Reading a Nanobody Interface One Replacement at a Time

The target is the DUF3247 domain-containing protein from Xanthomonadaceae, and the binder is a nanobody, a single antibody domain that reaches its partner mainly through three loops, CDR1, CDR2 and CDR3. Structures and outcomes alike are computed here, not measured, so experiments could tell a different story. Residues are numbered sequentially along each chain shown, not by an antibody scheme.

Target sequence: MQGSHQETRMSQQPPTLVTSRDAVAKIEHWITLLDDEAIVRVTRDSDVVEGVVAVRPTIEAFRNDAGEEGHNALLRLDAVEPRQTPQYVWLSDVRDIERLGTD

Starting binder sequence: QVQLVESGGGLVQAGGSLRLSCAASGFTVSNYFMHWYRQAPGKEREWVAAIFPGNGKAHYADSVKGRFTISRDNAKNTVYLQMNSLKPEDTAVYYCNVLIYNPDGTTTDYWGQGTQVTVSA

Co-folded model of the target and the binder:
Amino acid sequence: MQGSHQETRMSQQPPTLVTSRDAVAKIEHWITLLDDEAIVRVTRDSDVVEGVVAVRPTIEAFRNDAGEEGHNALLRLDAVEPRQTPQYVWLSDVRDIERLGTD
Amino acid sequence: QVQLVESGGGLVQAGGSLRLSCAASGFTVSNYFMHWYRQAPGKEREWVAAIFPGNGKAHYADSVKGRFTISRDNAKNTVYLQMNSLKPEDTAVYYCNVLIYNPDGTTTDYWGQGTQVTVSA
């Protein structure tokens, strides 16, 4: 059974609480590439997505049910193509970001 | 089924010109964000140019801006890369690429086989 909360949990609760300073710095580095309206190709372990950065993501603090704290950032990519829906990417999942159309 | 087939590569002297073609099948090129990439020996693959669906607005990497022009012929379902003022640094295998968003929200990343461009000094 696919519950209505599955999408809400993915959009509001990160898949990973990032706690190490090196991993947080990597997320901060990704954010430097994600200015508003940038066109980007984002590579994750299992897929690639492309789109236009809706708004520069910000690093936020999160707490899980066990009281553990960590950080992450959520990127919204608007579609380049008319019939695509926006894509949401947690920056902890990112392996690489490539800017397209830097002019 | 989706296929991308590049052609038009070859050996050319510095300052020369070449036109690459990417013949597409299985989809309509004017509905998709189409790309050219290149990969030089010993280097990572790099993005070169893209053409937007619909209006066909073009975007270029800084290294090729002013020298390369991406275009398409919708009747032939083909994307082109006109390369002028070629430099030895442009020597690479050139790839056509499209990322297709499936109805279930996943993506499939399609690449052609590539076409070799060699620019001699």

In the starting model, CDR1 and CDR2 rest against a target patch formed by Ile39, Val80 and Glu81. Binder Phe33 and Phe52 both pack on Ile39 and Val80, Tyr32 packs on Glu81, Pro53 covers Val80 and Glu81, and His59 lies on Ile39. CDR3 follows the target strand around Val48 to Glu50: Leu99 packs there, the side chains of Tyr101 and Thr107 hydrogen-bond to its backbone, and Asp109 forms a salt bridge with target Arg41. Framework residue Trp47 packs on target Leu100 and Gly101. This design is the first incumbent, and each variant below is compared with the incumbent of its moment.

The first variant carries His35Thr in CDR1. His35 hydrogen-bonds to target Glu50. Computationally, the binder carrying His35Thr is predicted to bind comparably to the incumbent, which therefore stays as it is. Thr35 makes no lasting contact with the target, while neighboring Phe33 gains packing on target Leu100. That added nonpolar contact may offset the lost hydrogen bond.

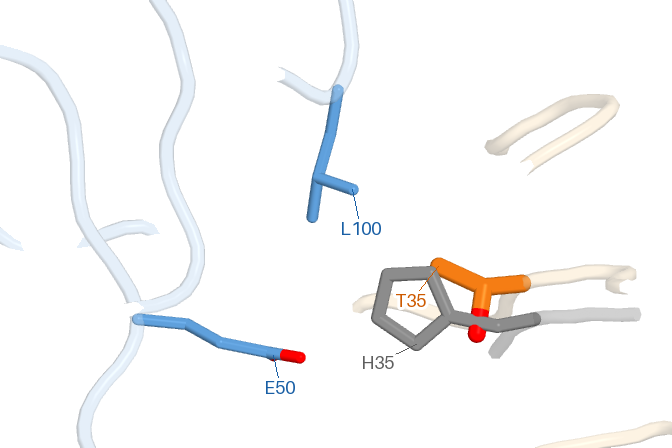
His35Thr near target residues Glu50 and Leu100, with the old side chain in gray, the new one in orange and the target in blue. Throughout, dashed lines are the polar contacts of just the one model drawn; the description keeps to bonds found in a majority of the models.

The next variant combines two CDR3 replacements, Tyr101Pro and Thr107Pro. Tyr101 hydrogen-bonds to the backbone of target Glu50 and packs on Gln84 and Gln87; Thr107 hydrogen-bonds to the backbone of Val48. If the binder is given both prolines, it will likely bind the target far worse, and the incumbent stays. The model settles on no trustworthy placement, so new contacts cannot be read. Proline's side chain cannot hydrogen-bond, so both side-chain hydrogen bonds would be lost, though the pair does not show which loss matters more.

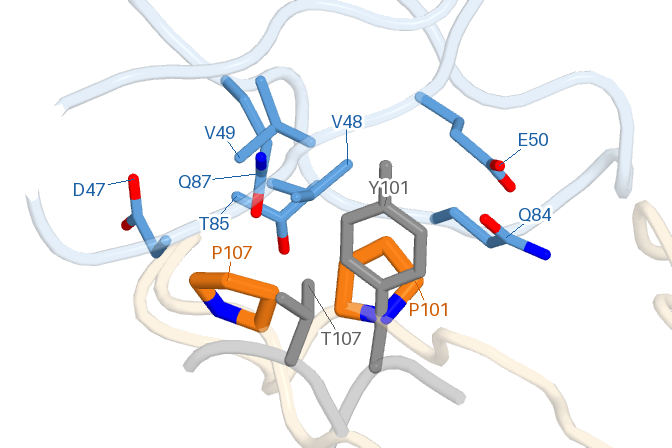
Tyr101Pro and Thr107Pro near target residues Val48, Glu50, Gln84 and Gln87.

Thr107Val now stands alone. In the incumbent, Thr107 hydrogen-bonds through its side chain to the backbone of target Val48. Thr107Val in the binder, when compared with the incumbent, produces much looser predicted binding, and it is not kept. Again the modelled pose is too uncertain to read. Valine is close to threonine in size but has no hydroxyl, so the likely loss is the polar group itself.

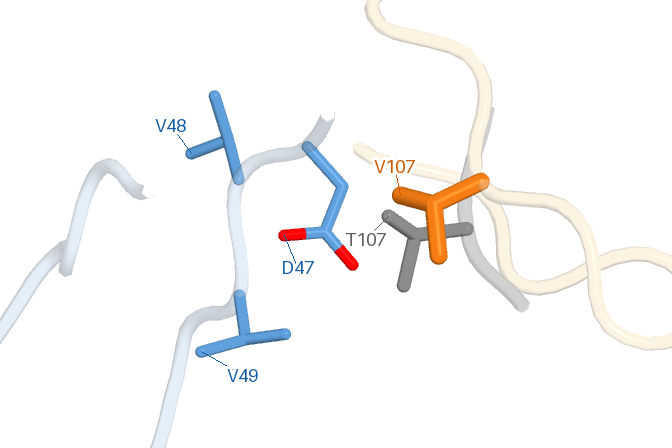
Thr107Val near target residues Asp47, Val48 and Val49.

Two adjacent CDR1 positions change together in the next variant, Tyr32Asn and Phe33His. Tyr32 packs on target Glu81; Phe33 packs on Ile39 and Val80, and its backbone hydrogen-bonds to Glu81. The status of this pair is a predicted affinity severely diminished versus the incumbent, which remains in place. Asn32 holds no stable contact, and His33 keeps only its packing on Val80. A likely reason is that two more polar side chains give up nonpolar contact, but the share of each is unknown.

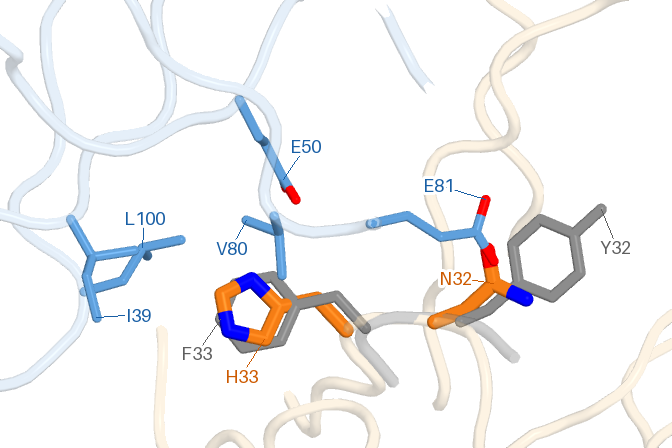
Tyr32Asn and Phe33His near target residues Ile39, Val80 and Glu81.

The next variant joins Phe33Leu in CDR1 to Tyr101His in CDR3. Phe33 packs on target Ile39 and Val80, with a backbone hydrogen bond to Glu81; Tyr101 hydrogen-bonds to the backbone of Glu50 and packs on Gln84 and Gln87. The variant behaves, in the model, as an improved binder, and both replacements are carried forward. Leu33 packs on Val80 alone, and Pro53 no longer packs on Glu81. His101 keeps the bond to the Glu50 backbone and adds hydrogen bonds to Glu81 and Gln84. A polar ring plausibly suits these polar neighbors, although the two replacements are not separated.

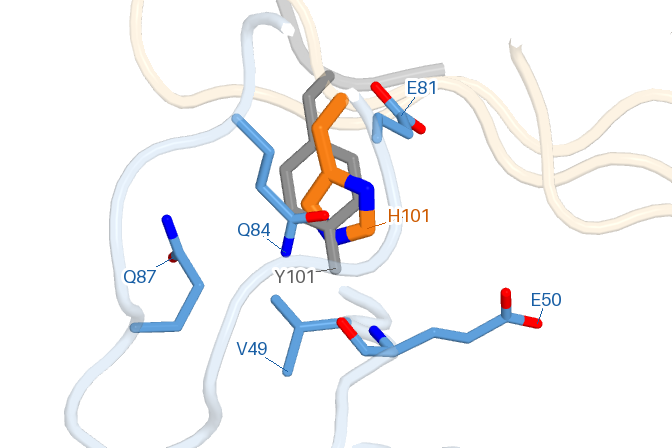
Tyr101His near target residues Glu50, Glu81, Gln84 and Gln87.

Pro103Arg and Asp109Trp, both in CDR3, come next. Pro103 has no steady contact with the target, whereas Asp109 forms a salt bridge with target Arg41. Computationally, the binder carrying both is predicted to bind far less favorably than the incumbent, which is retained. No dependable pose emerges. Tryptophan has no charge with which to pair Arg41, so losing the salt bridge is a reasonable suspect, but Pro103Arg may also contribute.

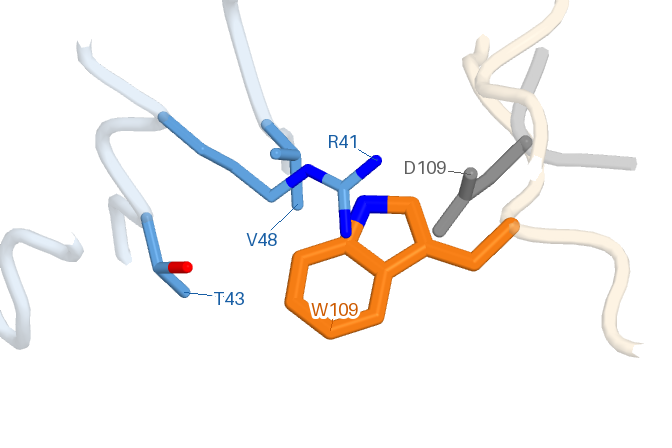
Asp109Trp near target residues Arg41, Thr43 and Val48.

The following variant carries His59Arg in CDR2 and Thr107Asn in CDR3. His59 packs on target Ile39, and Thr107 hydrogen-bonds to the backbone of Val48. If the binder is given this pair, it will likely bind the target better, and both replacements join the incumbent. Arg59 forms a salt bridge with Asp103 and hydrogen-bonds to the backbone of Thr102. Asn107 preserves the Val48 bond. Leu33 regains its backbone hydrogen bond to Glu81 and Pro53 its packing there, while His101 gives up its contacts with Glu81. The new charge pairing may help, though the pair leaves credit undivided.

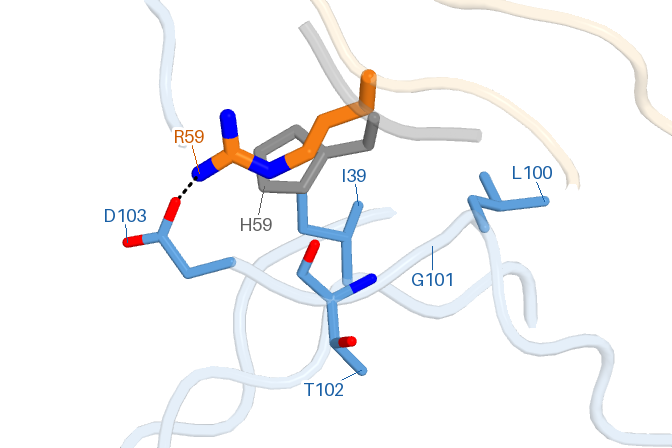
His59Arg near target residues Ile39, Leu100, Thr102 and Asp103.

Pro53Ala is a single replacement in CDR2. Pro53 packs on target Val80 and Glu81. Pro53Ala in the binder, when compared with the incumbent, produces much looser predicted binding, so proline stays. Ala53 only grazes Val80, the backbone hydrogen bond from Leu33 to Glu81 disappears, and His101 stops packing on Gln87. The smaller side chain probably leaves this patch poorly covered.

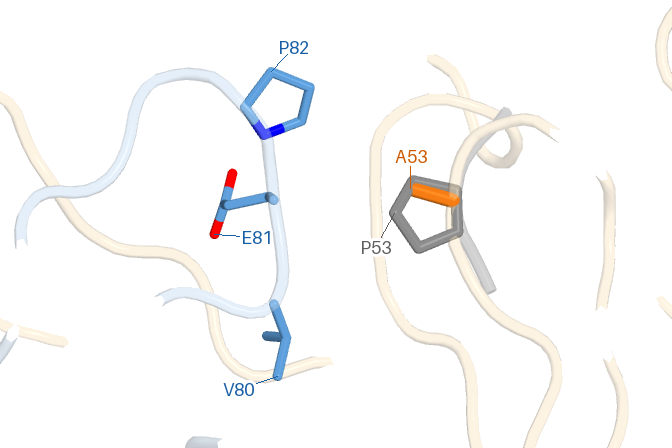
Pro53Ala near target residues Val80, Glu81 and Pro82.

Asn31Glu in CDR1 and Asn107Glu in CDR3 are tried together. Asn31 makes slight contact with target Glu81; Asn107 hydrogen-bonds to the backbone of Val48. The status of this pair is a predicted affinity strongly diminished versus the incumbent, which is unchanged. Glu107 keeps the Val48 bond but sits near Asp47, another negative charge, and Glu31 lightly touches Glu81 and Pro82. Binder Asn97 gains a hydrogen bond to Arg41, yet backbone hydrogen bonds from Leu33 to Glu81 and from Trp47 to Glu98 are lost. Repulsion between like charges is the likeliest cost, without proof of which glutamate matters more.

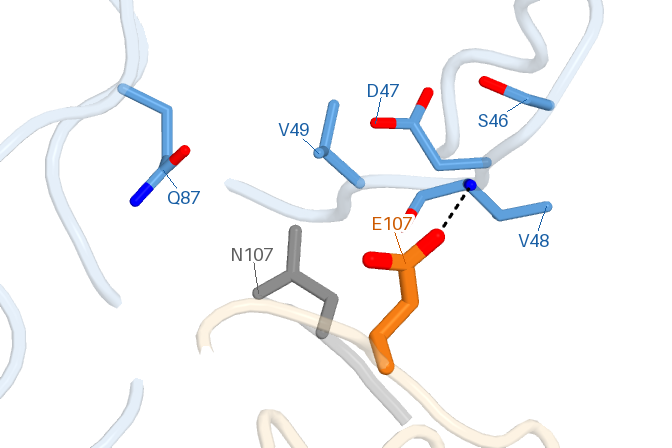
Asn107Glu near target residues Asp47, Val48 and Val49.

The next variant changes CDR1 with Tyr32Arg and Leu33Ile. Tyr32 packs on target Glu81; Leu33 packs on Val80, and its backbone hydrogen-bonds to Glu81. The variant behaves, in the model, as a badly compromised binder, and neither replacement is kept. Arg32 gains a salt bridge with Glu81, and Ile33 still packs on Val80, but the backbone hydrogen bonds of residue 33 and Trp47 are gone. Those losses may outweigh the new charge pairing; the contacts do not fully account for so large a drop.

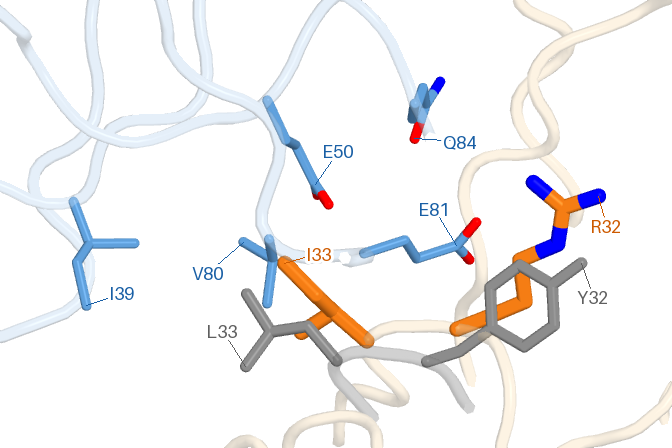
Tyr32Arg and Leu33Ile near target residues Val80, Glu81 and Gln84.

Pro53Leu returns to CDR2, where Pro53 packs on target Val80 and Glu81. Computationally, the binder carrying Pro53Leu is predicted to bind less favorably than the incumbent, so Pro53 remains. Leu53 finds no stable partner. Phe52 gains packing on Glu81 and Arg59 on Ile39, but Tyr32 loses Glu81, and Leu33 loses both its packing on Val80 and its backbone hydrogen bond. Leucine's different shape seems to disturb its neighbors.

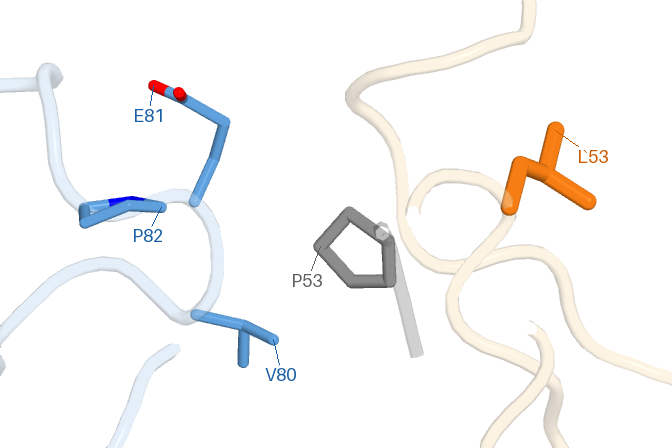
Pro53Leu near target residues Val80, Glu81 and Pro82.

Leu33Phe and Phe52Leu exchange side-chain types between CDR1 and CDR2. Leu33 packs on target Val80 and has a backbone hydrogen bond to Glu81; Phe52 packs on Ile39 and Val80. If the binder is given both, it will likely bind the target no differently, and the incumbent stands. Phe33 covers Ile39, Glu50 and Val80 and keeps the backbone bond, Leu52 retains Val80, and Arg59 adds contacts with Ile39, Leu100 and Gly101. The patch probably accepts the exchange because both side chains remain nonpolar.

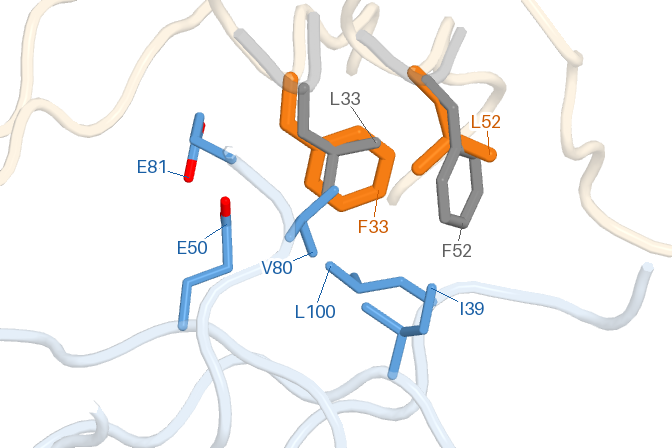
Leu33Phe and Phe52Leu near target residues Ile39, Val80 and Glu81.

Arg59Ile is a single replacement in CDR2. Arg59 forms a salt bridge with target Asp103 and hydrogen-bonds to the backbone of Thr102. Arg59Ile in the binder, when compared with the incumbent, produces tighter predicted binding, and Ile59 is carried forward. It packs on Gly101, while framework residue Lys65 gains a hydrogen bond to Thr102. The contact list alone would not forecast this gain. One possibility is that a nonpolar side chain costs less to bury than a charged one.

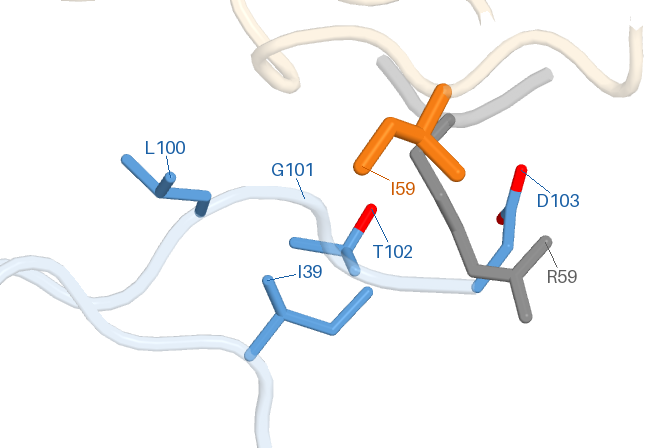
Arg59Ile near target residues Ile39, Gly101, Thr102 and Asp103.

Tyr32Arg appears next with Pro53Phe. Tyr32 packs on target Glu81, and Pro53 packs on Val80 and Glu81. The status of this pair is a predicted affinity diminished versus the incumbent, which is kept. Phe53 covers Val80, Glu81 and Pro82, but Arg32 merely brushes Gln84. The backbone hydrogen bond from Leu33 to Glu81 and the bond from Lys65 to Thr102 are both lost. Extra aromatic contact apparently does not repay those losses, and the pair cannot assign blame.

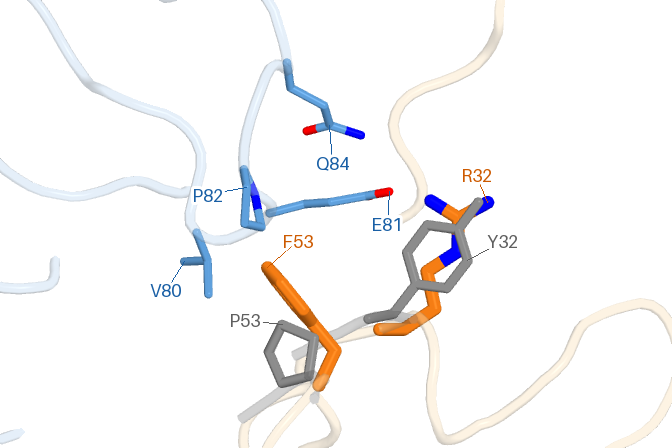
Tyr32Arg and Pro53Phe near target residues Val80, Glu81, Pro82 and Gln84.

Asn31Glu and Tyr32Trp now share CDR1. Asn31 only skims target Glu81, and Tyr32 packs on it. The variant behaves, in the model, as a binder equivalent to the incumbent, which stays unchanged. Glu31 forms a salt bridge with Arg83, and Trp32 packs on Glu81 and Gln84. Retaining an aromatic ring at position 32 may explain why the site tolerates the pair.

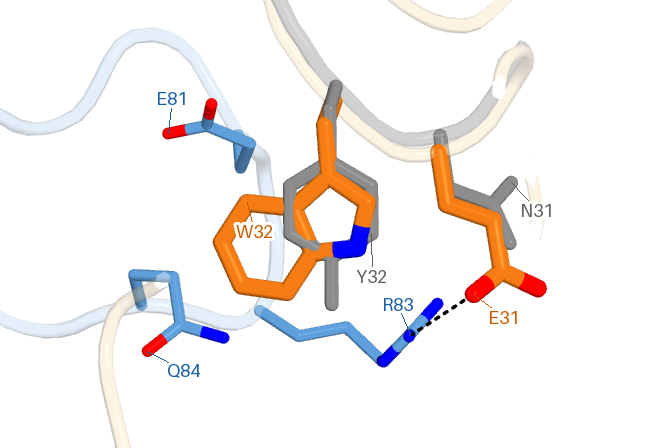
Asn31Glu and Tyr32Trp near target residues Glu81, Arg83 and Gln84.

The next variant unites Tyr32Arg in CDR1 with Asn97Lys in CDR3. Tyr32 packs on target Glu81, and Asn97 lightly touches Arg41. Computationally, the binder carrying both is predicted to bind less favorably than the incumbent, which remains. Arg32 and Lys97 form salt bridges with Glu81 and Glu50, respectively, but Lys97 also sits near positively charged Arg41. Leu33 loses its backbone hydrogen bond, and His35 and His101 lose packing on Glu50 and Gln87. Like-charge repulsion at Arg41 is a plausible cost, with Arg32's share unresolved.

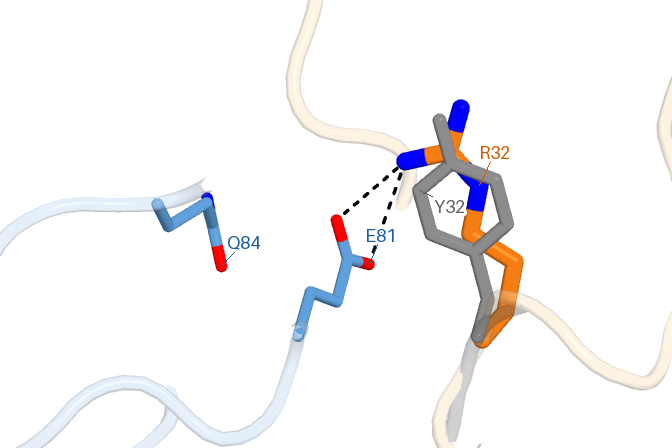
Tyr32Arg near target residues Glu81 and Gln84.

Asn97Arg is tested alone. Asn97 makes only light contact with target Arg41. If the binder is given Asn97Arg, it will likely bind the target worse, so asparagine is kept. Arg97 forms a salt bridge with Glu50 and packs on Arg41, whose matching charge lies close by. His35 stops packing on Glu50, and His101 on Gln87. Repulsion from Arg41 probably offsets the attraction to Glu50.

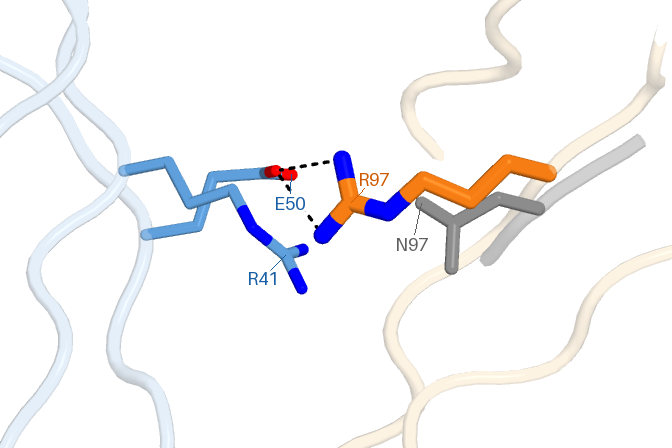
Asn97Arg near target residues Arg41 and Glu50.

His101Phe and Asn107Thr together alter CDR3. His101 hydrogen-bonds to target Gln84 and packs on Gln84 and Gln87; Asn107 hydrogen-bonds to the backbone of Val48. The pair, when compared with the incumbent, produces looser predicted binding and is not adopted. Phe101 keeps the packing but not the hydrogen bond, while Thr107 retains its bond to Val48. Lys57 gains a salt bridge with Asp103, but Leu33, Pro53 and Lys65 each lose a contact. Phenylalanine's inability to hydrogen-bond through its side chain is a likely factor, though not an isolated one.

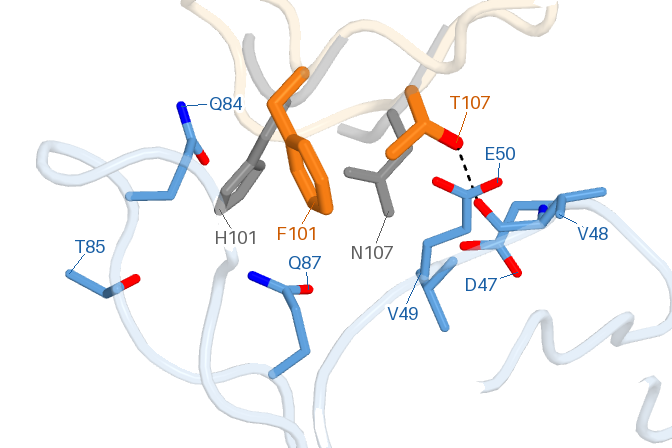
His101Phe and Asn107Thr near target residues Val48, Glu50, Gln84 and Gln87.

The series closes with the incumbent that carries Phe33Leu, His59Ile, Tyr101His and Thr107Asn relative to the starting design. It is predicted to bind far better than that start.

Final binder sequence: QVQLVESGGGLVQAGGSLRLSCAASGFTVSNYLMHWYRQAPGKEREWVAAIFPGNGKAIYADSVKGRFTISRDNAKNTVYLQMNSLKPEDTAVYYCNVLIHNPDGTNTDYWGQGTQVTVSA

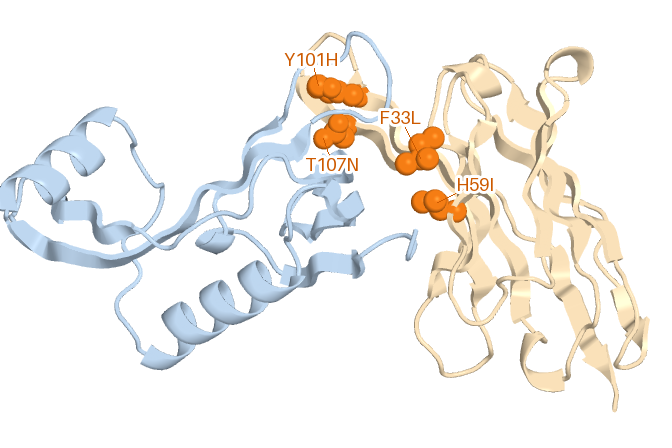
The whole final complex, with the target in pale blue, the binder in pale orange and the side chains that differ from the start as orange spheres.

What does this target want from a binder? Around Ile39, Val80 and Glu81, the predictions favor a nonpolar side chain at position 33, with leucine or phenylalanine both workable, and an aromatic one at position 32. Arginine at 32 fares poorly in every pairing tried, but never alone. Proline at 53 is the clearest preference in CDR2: alanine and leucine each weaken predicted binding on their own, and phenylalanine does so alongside Tyr32Arg. At 59, isoleucine is favored over arginine, a reminder that a visible salt bridge does not guarantee a gain.

Along the Val48 to Glu50 strand, position 107 needs an uncharged side chain that can hydrogen-bond to the Val48 backbone. Asparagine and threonine both make that bond, valine cannot, and glutamate brings a negative charge toward Asp47. Histidine at 101 suits the polar surroundings of Gln84, though its benefit was never isolated. Near Arg41, the predictions favor keeping Asp109 for its salt bridge and avoiding added positive charge at 97. Position 35 is more forgiving, since threonine matched histidine in the starting background. Leu99 and Trp47 make broad contacts but were never varied, so keeping them is prudent, not proven.